User: The target is the bacterial phosphoribosylformylglycinamidine synthase subunit PurS.

Target sequence: MARVVVDVMPKPEILDPQGQAVAKALPRLGFEGVTSVRQGKRFELEVDDAVDDATLAKIAETFLANPVIEDWVVRRVEP

Starting nanobody, numbered sequentially: QVQLQESGGGLVQAGGSLRLSCAASGTFFSVGYVGWYRQAPGKERELVAGIKGSGSTNYADSVKGRFTISRDNAKNTVYLQMNSLKPEDTAVYYCAVLLGSSPDYENTISYWGQGTQVTVSS

Predicted complex (target, then binder):
């Protein structure tokens, strides 16, 4: 078994309303100096050792991300 | 899971042309990001050109209009056509396949070729 992470973020040119809402709220809560916030998704996968990188990429592109508006990356993490 | 073999490098006079090839094993090739990177002596490795799974391409400003990246999915091969070569294009050229949707290879599973030398004489 292996542990894989897929990080999914809105593309830089795509509006991120949740990140914008956080950035606008921070000064009201007394936190200064944060000029932007971008929110994404992290998927943590436990995968059989037989699952190859092509399958992981397909899972990320077709099910975990919307490739029109999001970027994705696959990485391995230590157990 | 992926092995890459670059070819087509060599010595060429300024103004000349070369075509680099990157042949890949495995089925990953058509989904991820494929890029050509170059590294001159004493300099950092830089992106030259890349192609996304969607077919979209991007180029470094220094090569726009001179270099063209293309992909043949049936042959699992990516090409870099280099025209109007200049001495500053001299470098080792690496092909890379990234398990991601962009050229950012930091914290991404990536596969790299051994590199092919391109030398442009004045």
């Amino acid at each position: 078994m292996a542990r894989v992470v897929v990080d999914v973020m809105p593309k830089p040119e795509i509006l991120d309303p949740q990140g914008q809402a956080v950035a606008k709220a921070l000064p009201r809560l007394g936190f200064e100096g944060v000029t932007s916030v971008r929110q994404g998704k992290r998927f943590e996968l436990e995968v059989d050792d037989a699952v190859d990188d092509a399958t992981l990429a397909k899972i990320a592109e077709t099910f975990l991300a919307n490739p029109v508006i999001e970027d994705w990356v696959v990485r391995r993490v230590e157990p | 899971q992926v092995q890459l073999q670059e070819s087509g490098g060599g010595l060429v006079q300024a103004g000349g042309s070369l075509r680099l090839s990157c042949a890949a094993s495995g089925t990953f090739f058509s989904v991820g990001y494929v890029g050509w990177y170059r590294q001159a002596p004493g300099k950092e490795r830089e992106l030259v050109a890349g192609i996304k799974g969607s077919g979209s391409t991007n180029y470094a400003d220094s090569v726009k209009g001179r270099f063209t990246i293309s992909r043949d999915n049936a042959k699992n091969t990516v090409y870099l056509q280099m025209n109007s070569l200049k001495p500053e294009d001299t470098a080792v050229y690496y092909c890379a396949v990234l398990l991601g949707s962009s050229p950012d290879y930091e914290n991404t599973i990536s596969y790299w070729g051994q590199g092919t030398q391109v030398t442009v004489s004045s």

Expert: Every structure and every change in binding here comes from prediction, not measurement.

User: What does G100S+Y111R do to the nanobody?

Expert: Predicted binding is improved, and this variant becomes the parent. The starting design has no reliable placement on the target, whereas now S100, in the binder's CDR3 loop, rests against V73 on a target strand. R111 finds no lasting partner. Serine may steady a loop that glycine leaves flexible, but the two changes cannot be separated.

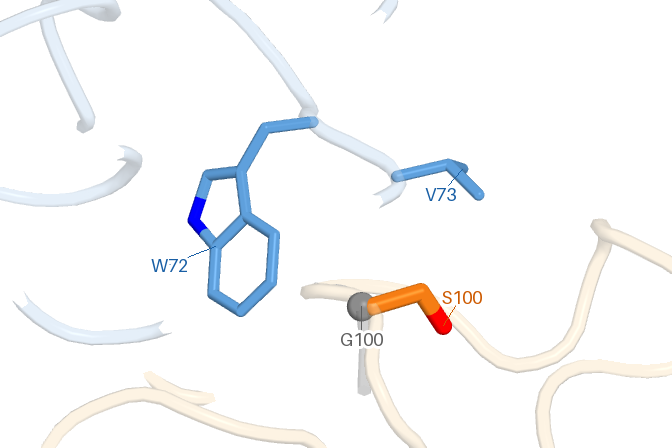
G100S beside target W72 and V73, with the old side chain gray, the new one orange and target residues blue. These views use one predicted model apiece and draw its polar contacts as dashes; only those that persist from model to model count as bonds in the text.

User: How about F28R+S100R+S102K+Y105D?

Expert: Predicted affinity falls sharply, and the variant has no convincing bound position. In the parent, CDR1 residue F28 covers D53, A54 and A57 on a target helix, while S100 and Y105 meet target V73 and S102 meets target D71. All four become charged, which plausibly suits the alanine and valine surfaces poorly.

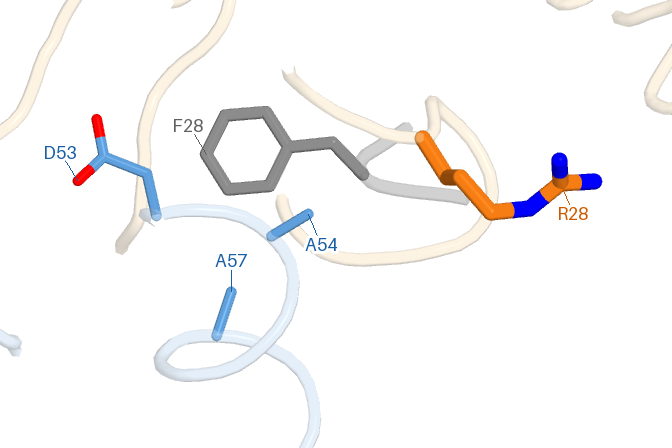
F28R with target D53, A54 and A57.

User: And V31I+S100R+S101W+S110A?

Expert: This is computed to be strongly unfavorable, leaving the complex ill-defined. The parent's S101 hydrogen-bonds to target D71 and to the backbone of target W72. Its S110 hydrogen-bonds to target D53, and V31 lies against target A57 and E61. The variant removes serine hydroxyls and adds bulk, so lost bonds and crowding are both possible causes.

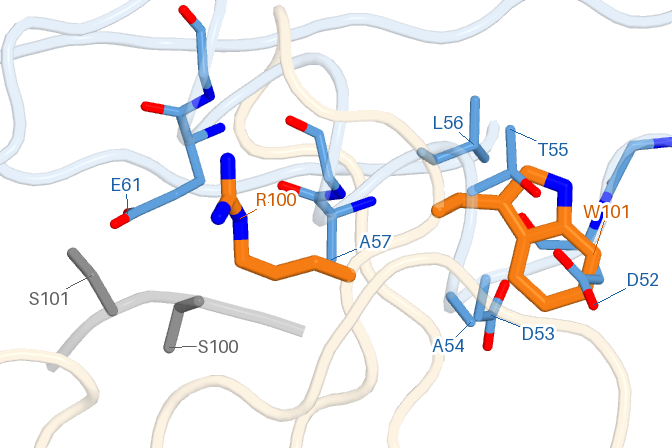
S101W and S100R overlaid on the parent's pose, near target residues including D53, A57 and E61.

User: What happens with G32R+L99F+Y105N?

Expert: Predicted binding is greatly reduced, with no dependable pose. Binder L99 normally sits against target D53 and V74 and forms a backbone hydrogen bond with V74, while G32 just grazes target W72. Larger side chains there may obstruct the approach to the strand. Replacing Y105 also takes an aromatic ring away from target V73.

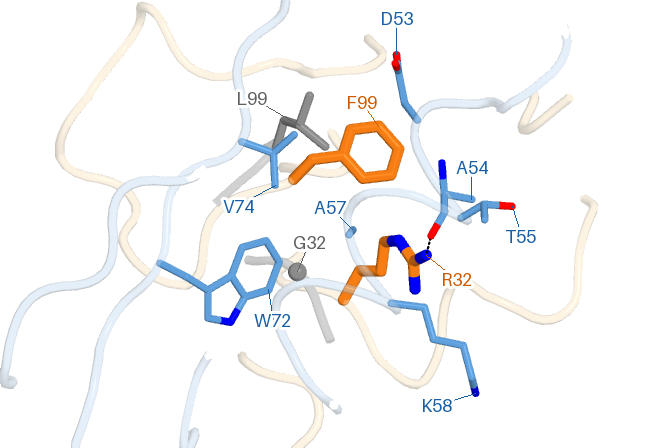
L99F and G32R near target D53, A57, W72 and V74.

User: What about F28I+S100G+N107D+T108A?

Expert: Predicted binding is essentially unchanged, so the parent stays. I28 keeps target D53 and A54 but loses A57, and G100 and A108 only brush the strand. The bond from S110 to target D53 also goes. In exchange, D107 forms a salt bridge with target R75, and binder I109 gains a backbone hydrogen bond with target V74. Gains and losses seem to cancel, and serine at 100 is dispensable in this combination.

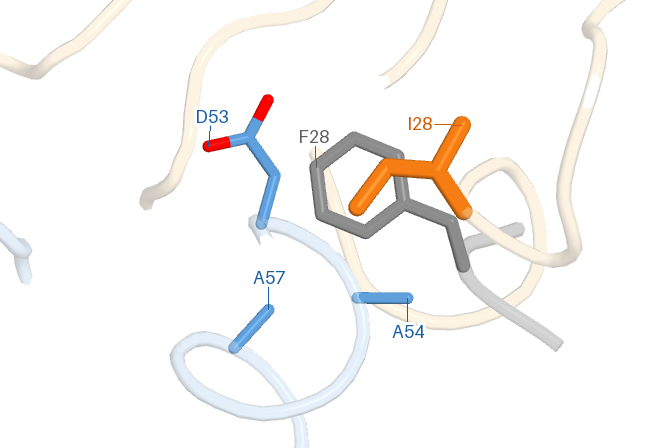
F28I with target D53, A54 and A57.

User: How does S30A+V31D+S100D+Y105W fare?

Expert: It is expected to reduce affinity severely, and no clear binding mode emerges. Binder S30 has no regular partner to lose, but V31D puts a negative charge where valine meets target A57 and E61, inviting repulsion from the glutamate. S100D and Y105W both alter the contact with target V73, so the blame may be shared.

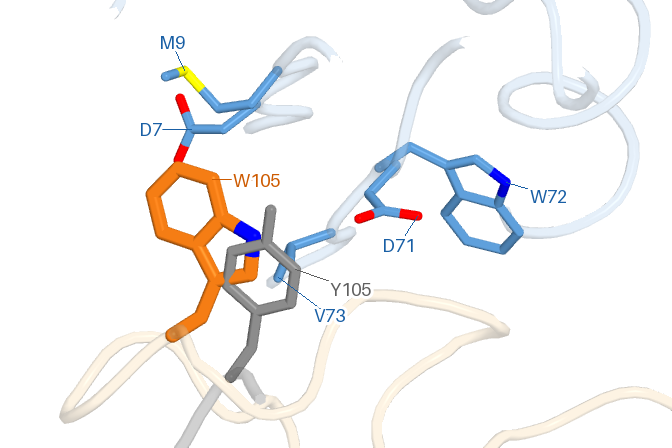
Y105W near target D7, M9, D71, W72 and V73.

User: Consider S100R+S102I+S110D.

Expert: The combination is predicted to be very harmful, and the binder no longer settles in place. Arginine is far larger than the serine beside target V73, and isoleucine brings a nonpolar group to target D71. Aspartate at 110 replaces a hydrogen-bond partner of target D53 with a charge that could repel it.

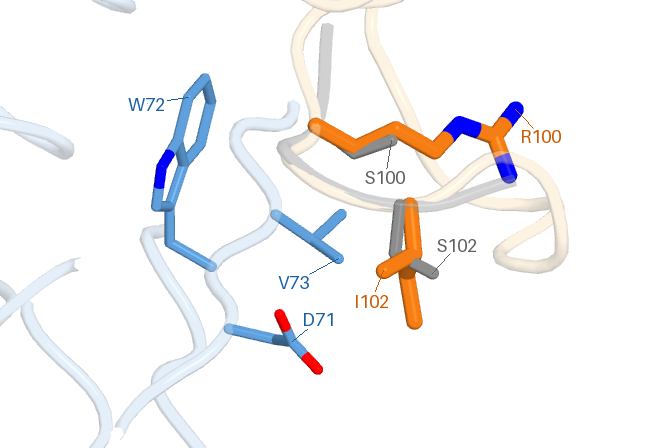
S100R and S102I beside target D71, W72 and V73.

User: What comes of L99V+S101Y+S102H?

Expert: Predicted affinity drops steeply, and the placement becomes uncertain. Rings replace the small serines that fit against target D71 and W72, possibly disturbing the hydrogen bonds of binder S101. The shorter side chain at 99, next to target D53 and V74, cannot be judged separately here.

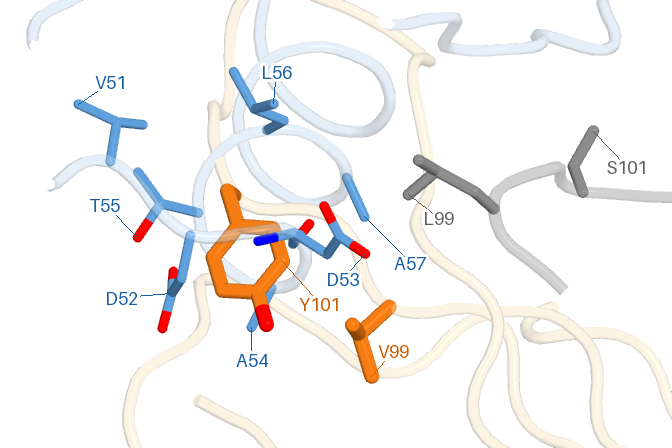
S101Y and L99V overlaid on the parent's pose, near target D53, L56 and A57.

User: And L99V+S101P+S102T+S110G?

Expert: This is computed to be highly unfavorable, again without a trustworthy pose. Proline lacks both a hydroxyl and a backbone NH, so it probably cannot reproduce the bonds from S101 to target D71 and W72. Glycine at 110 also gives up the hydroxyl near target D53. Any effect of the milder changes at 99 and 102 is hidden.

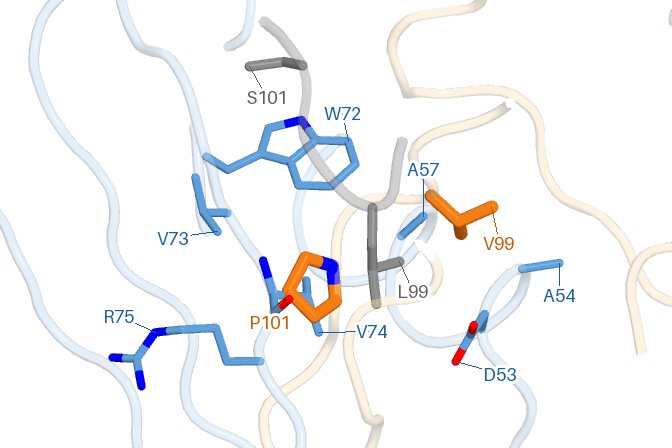
S101P and L99V overlaid on the parent's pose, near target D53, W72 and V74.

User: What does L99V+N107R+T108A give?

Expert: Predicted affinity rises, making this the new parent. The pose shifts, and V99 keeps leucine's contacts while also reaching target L56 and A57. Previously unengaged position 107 forms a salt bridge with target D7, though it lies near the positive target R75. A108 only skims the strand, and the contacts of Y105 with target V73 and S110 with target D53 disappear.

Meanwhile, binder S100 and I109 gain hydrogen bonds to the backbone of target W72 and V74, respectively. Both variants containing T108A show that I109 bond, hinting that alanine lets the loop lie closer, although no change is isolated.

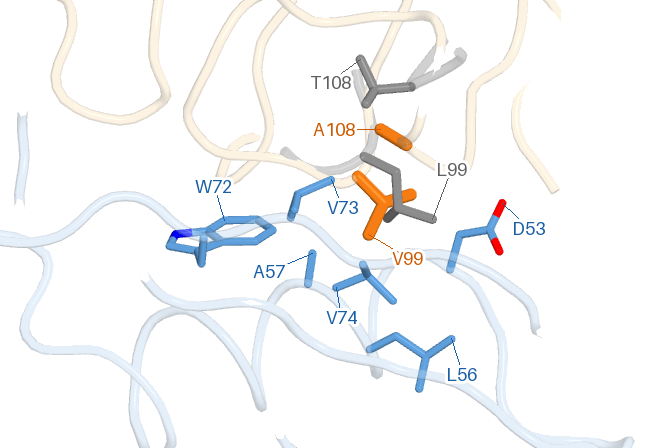
L99V and T108A among target D53, L56, A57, W72, V73 and V74.

User: What about I109L alone?

Expert: Predicted binding is drastically reduced, and the complex loses its defined arrangement. Binder I109 bonds to the backbone of target V74 and nestles against V74, R75 and R76. Leucine is the same size but branches farther from the backbone, so shape, or isoleucine's preference for an extended strand, probably matters.

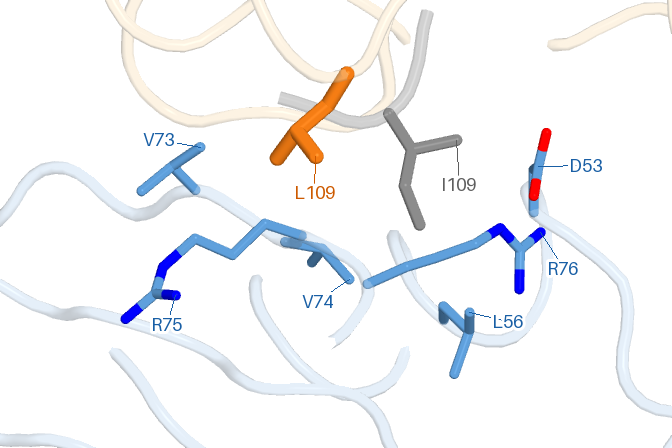
I109L overlaid on the parent's pose, near target L56, V74, R75 and R76.

User: And F29M?

Expert: It is predicted to be harmless, but brings no clear gain and is not kept. In this parent, binder F29 covers target D53, A54 and A57, whereas methionine makes no persistent contact. The ring's contact therefore appears expendable.

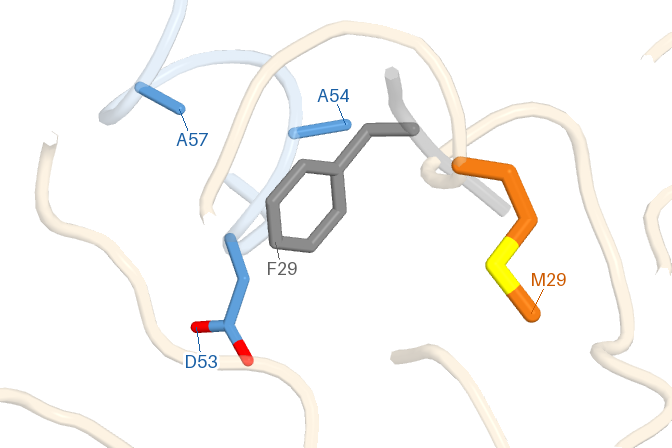
F29M with target D53, A54 and A57.

User: How does F29I+R111K compare?

Expert: The pair is expected to reduce affinity greatly, with no reliable pose remaining. R111 in the parent forms a salt bridge with target D53, despite the nearby positive target R76. Lysine keeps the charge but lacks arginine's broad hydrogen-bonding head. The tolerance for F29M makes R111K the likelier cause, though branched isoleucine at 29 could also fit badly.

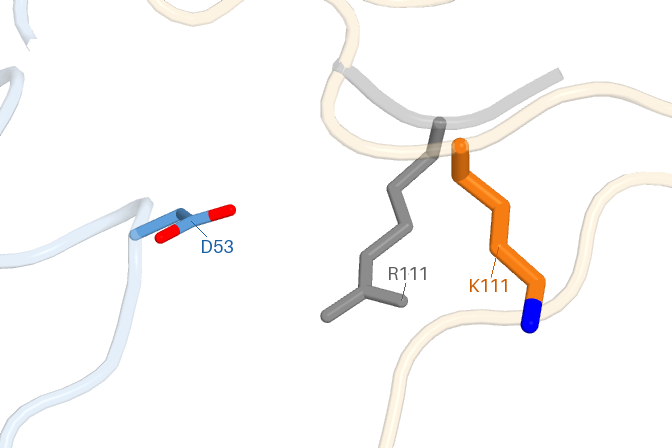
R111K beside target D53.

User: What is the effect of S102T?

Expert: This is predicted to be helpful, and it is carried forward. Binder S102 has no consistent contact in the shifted pose, while threonine rests against target D71. The added methyl group likely supplies a little more contact while keeping the hydroxyl.

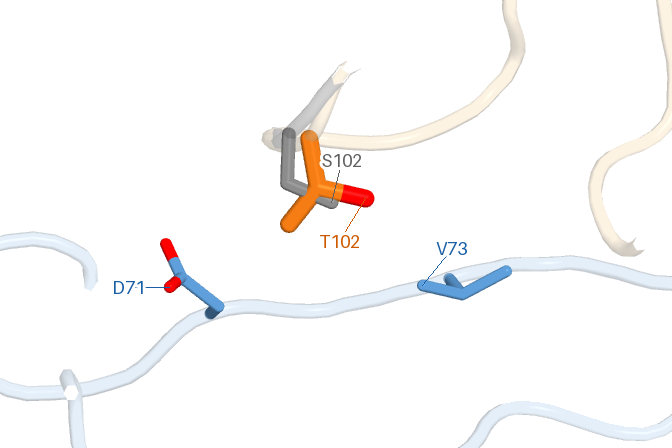
S102T beside target D71 and V73.

User: What about F28G+S100A+A108L?

Expert: Predicted affinity falls a long way, and the binding position is unresolved. Alanine at 100 cannot make serine's hydrogen bond to the backbone of target W72, and leucine adds bulk where A108 skims target V73 and V74. Binder F28 no longer holds a steady contact, but glycine could loosen CDR1. Any of these might contribute.

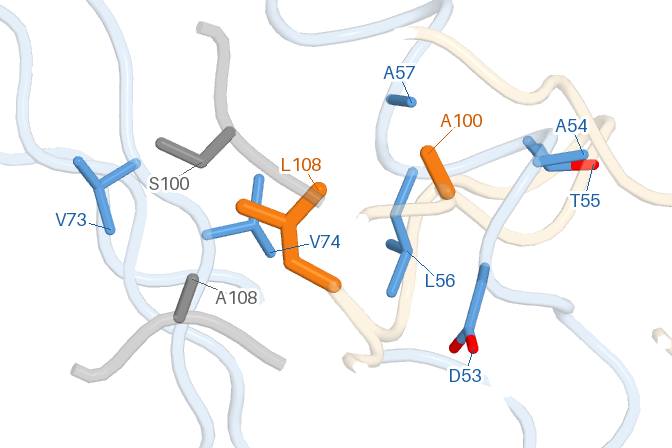
S100A and A108L overlaid on the parent's pose, near target D53, A57, V73 and V74.

User: And S100R by itself?

Expert: It is computed to be strongly unfavorable, with no credible pose. Serine fits against target V73 and bonds to the backbone of target W72, and a long, charged side chain apparently cannot be accommodated. This change may be enough to explain the earlier losses in variants containing it.

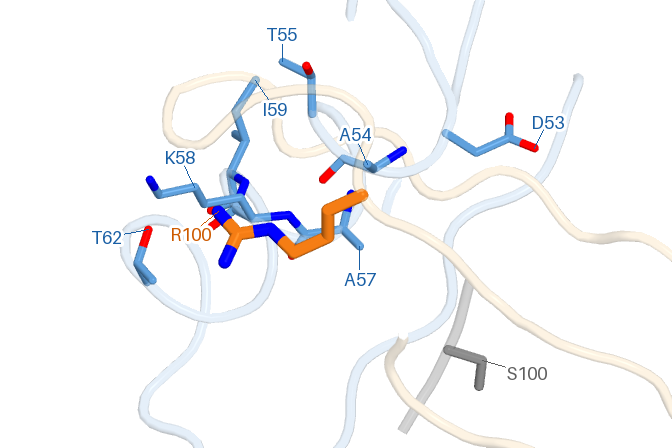
S100R overlaid on the parent's pose, near target D53, A57 and K58.

User: How does V34T+D104R+E106R+R107N turn out?

Expert: It is expected to enhance affinity and becomes the parent. Where D104 had no regular partner, R104 forms a salt bridge with target D71 and touches target P12. Restoring N107 gives up the bridge to target D7, but turns a like-charge encounter with target R75 into a neutral contact. Binder Y105 returns to target V73, and F29 gains contact with target A57. Positions 34 and 106 stay unengaged. Better charge matching is a plausible explanation, though the changes are not separated.

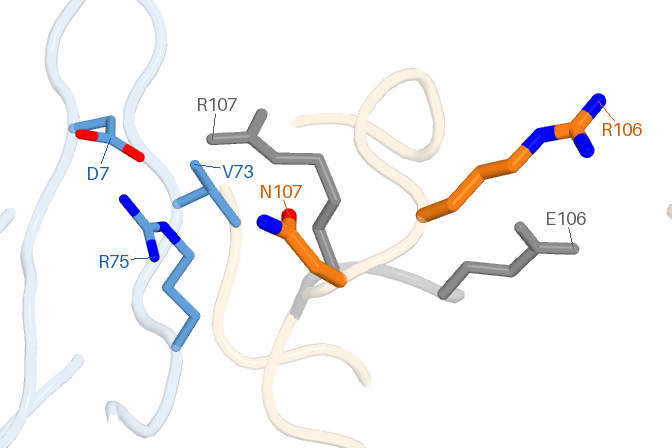
R107N and E106R near target D7, V73 and R75.

User: What does S100L do?

Expert: Predicted binding is sharply reduced, and the binder has no settled placement. Leucine might seem a good partner for target V73, but it adds bulk and cannot make serine's bond to target W72. Since arginine also fares badly and glycine is tolerated in an earlier combination, limited space is the likely constraint.

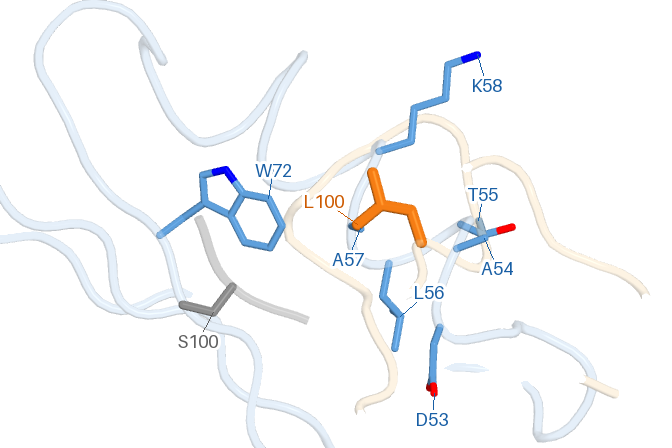
S100L overlaid on the parent's pose, near target D53, A57 and W72.

User: And Y105W+N107Q+A108K+I109V?

Expert: These are predicted to be very harmful together, leaving no well-defined complex. Side chains grow at 105, 107 and 108, which face target V73 through R75, and lysine adds positive charge near that arginine. Valine at 109 keeps isoleucine's branching but offers less surface to target V74, R75 and R76. No single cause can be picked out.

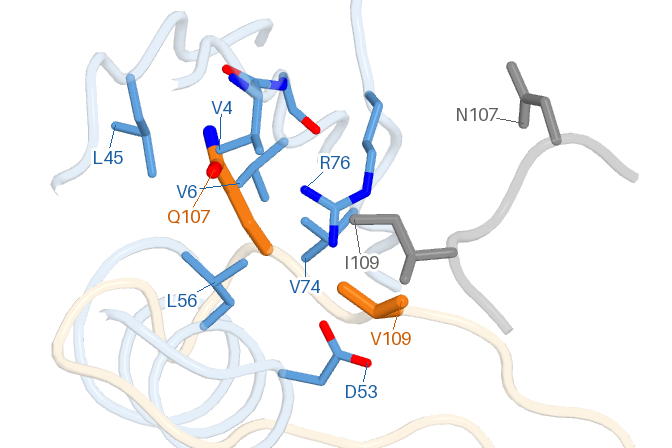
I109V and N107Q overlaid on the parent's pose, near target V4, L56, V74 and R76.

User: Which design is best overall, and what does this target want?

Expert: The best carries V34T+L99V+G100S+S102T+D104R+E106R+T108A+Y111R. Its predicted binding is greatly improved over the start, and its modelled interface is confident.

Final sequence: QVQLQESGGGLVQAGGSLRLSCAASGTFFSVGYTGWYRQAPGKERELVAGIKGSGSTNYADSVKGRFTISRDNAKNTVYLQMNSLKPEDTAVYYCAVLVSSTPRYRNAISRWGQGTQVTVSS

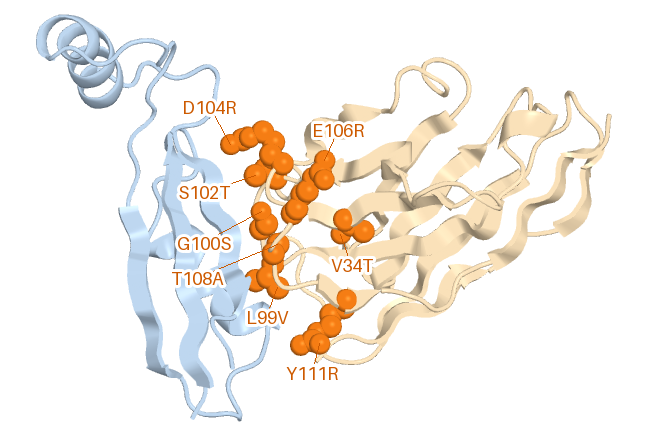
The final complex, with the target pale blue, the binder pale orange and side chains that differ from the start as orange spheres.

The predictions favor a CDR3 lying along the target strand from D71 to R76, held by backbone hydrogen bonds from binder V99 and I109 to V74 and from S101 to W72. They favor valine at 99, small serines at 100 and 101, threonine at 102 and, specifically, isoleucine at 109. Binder Y105 covers target V73, with a small alanine at 108 nearby.

Around that core, the best design pairs binder R104 with target D71 and R111 with target D53, and keeps a neutral N107 beside target R75. Binder Q1, T27, F29 and V31 meet the target helix and its approach, from D52 to E61, with some latitude at 29.

The clearest things to avoid are large side chains at 100 and leucine at 109. With less certainty, because they appear only in combinations, the predictions also disfavor replacing S101 or R111, adding bulk at 108 and placing acidic residues against the target's own acids.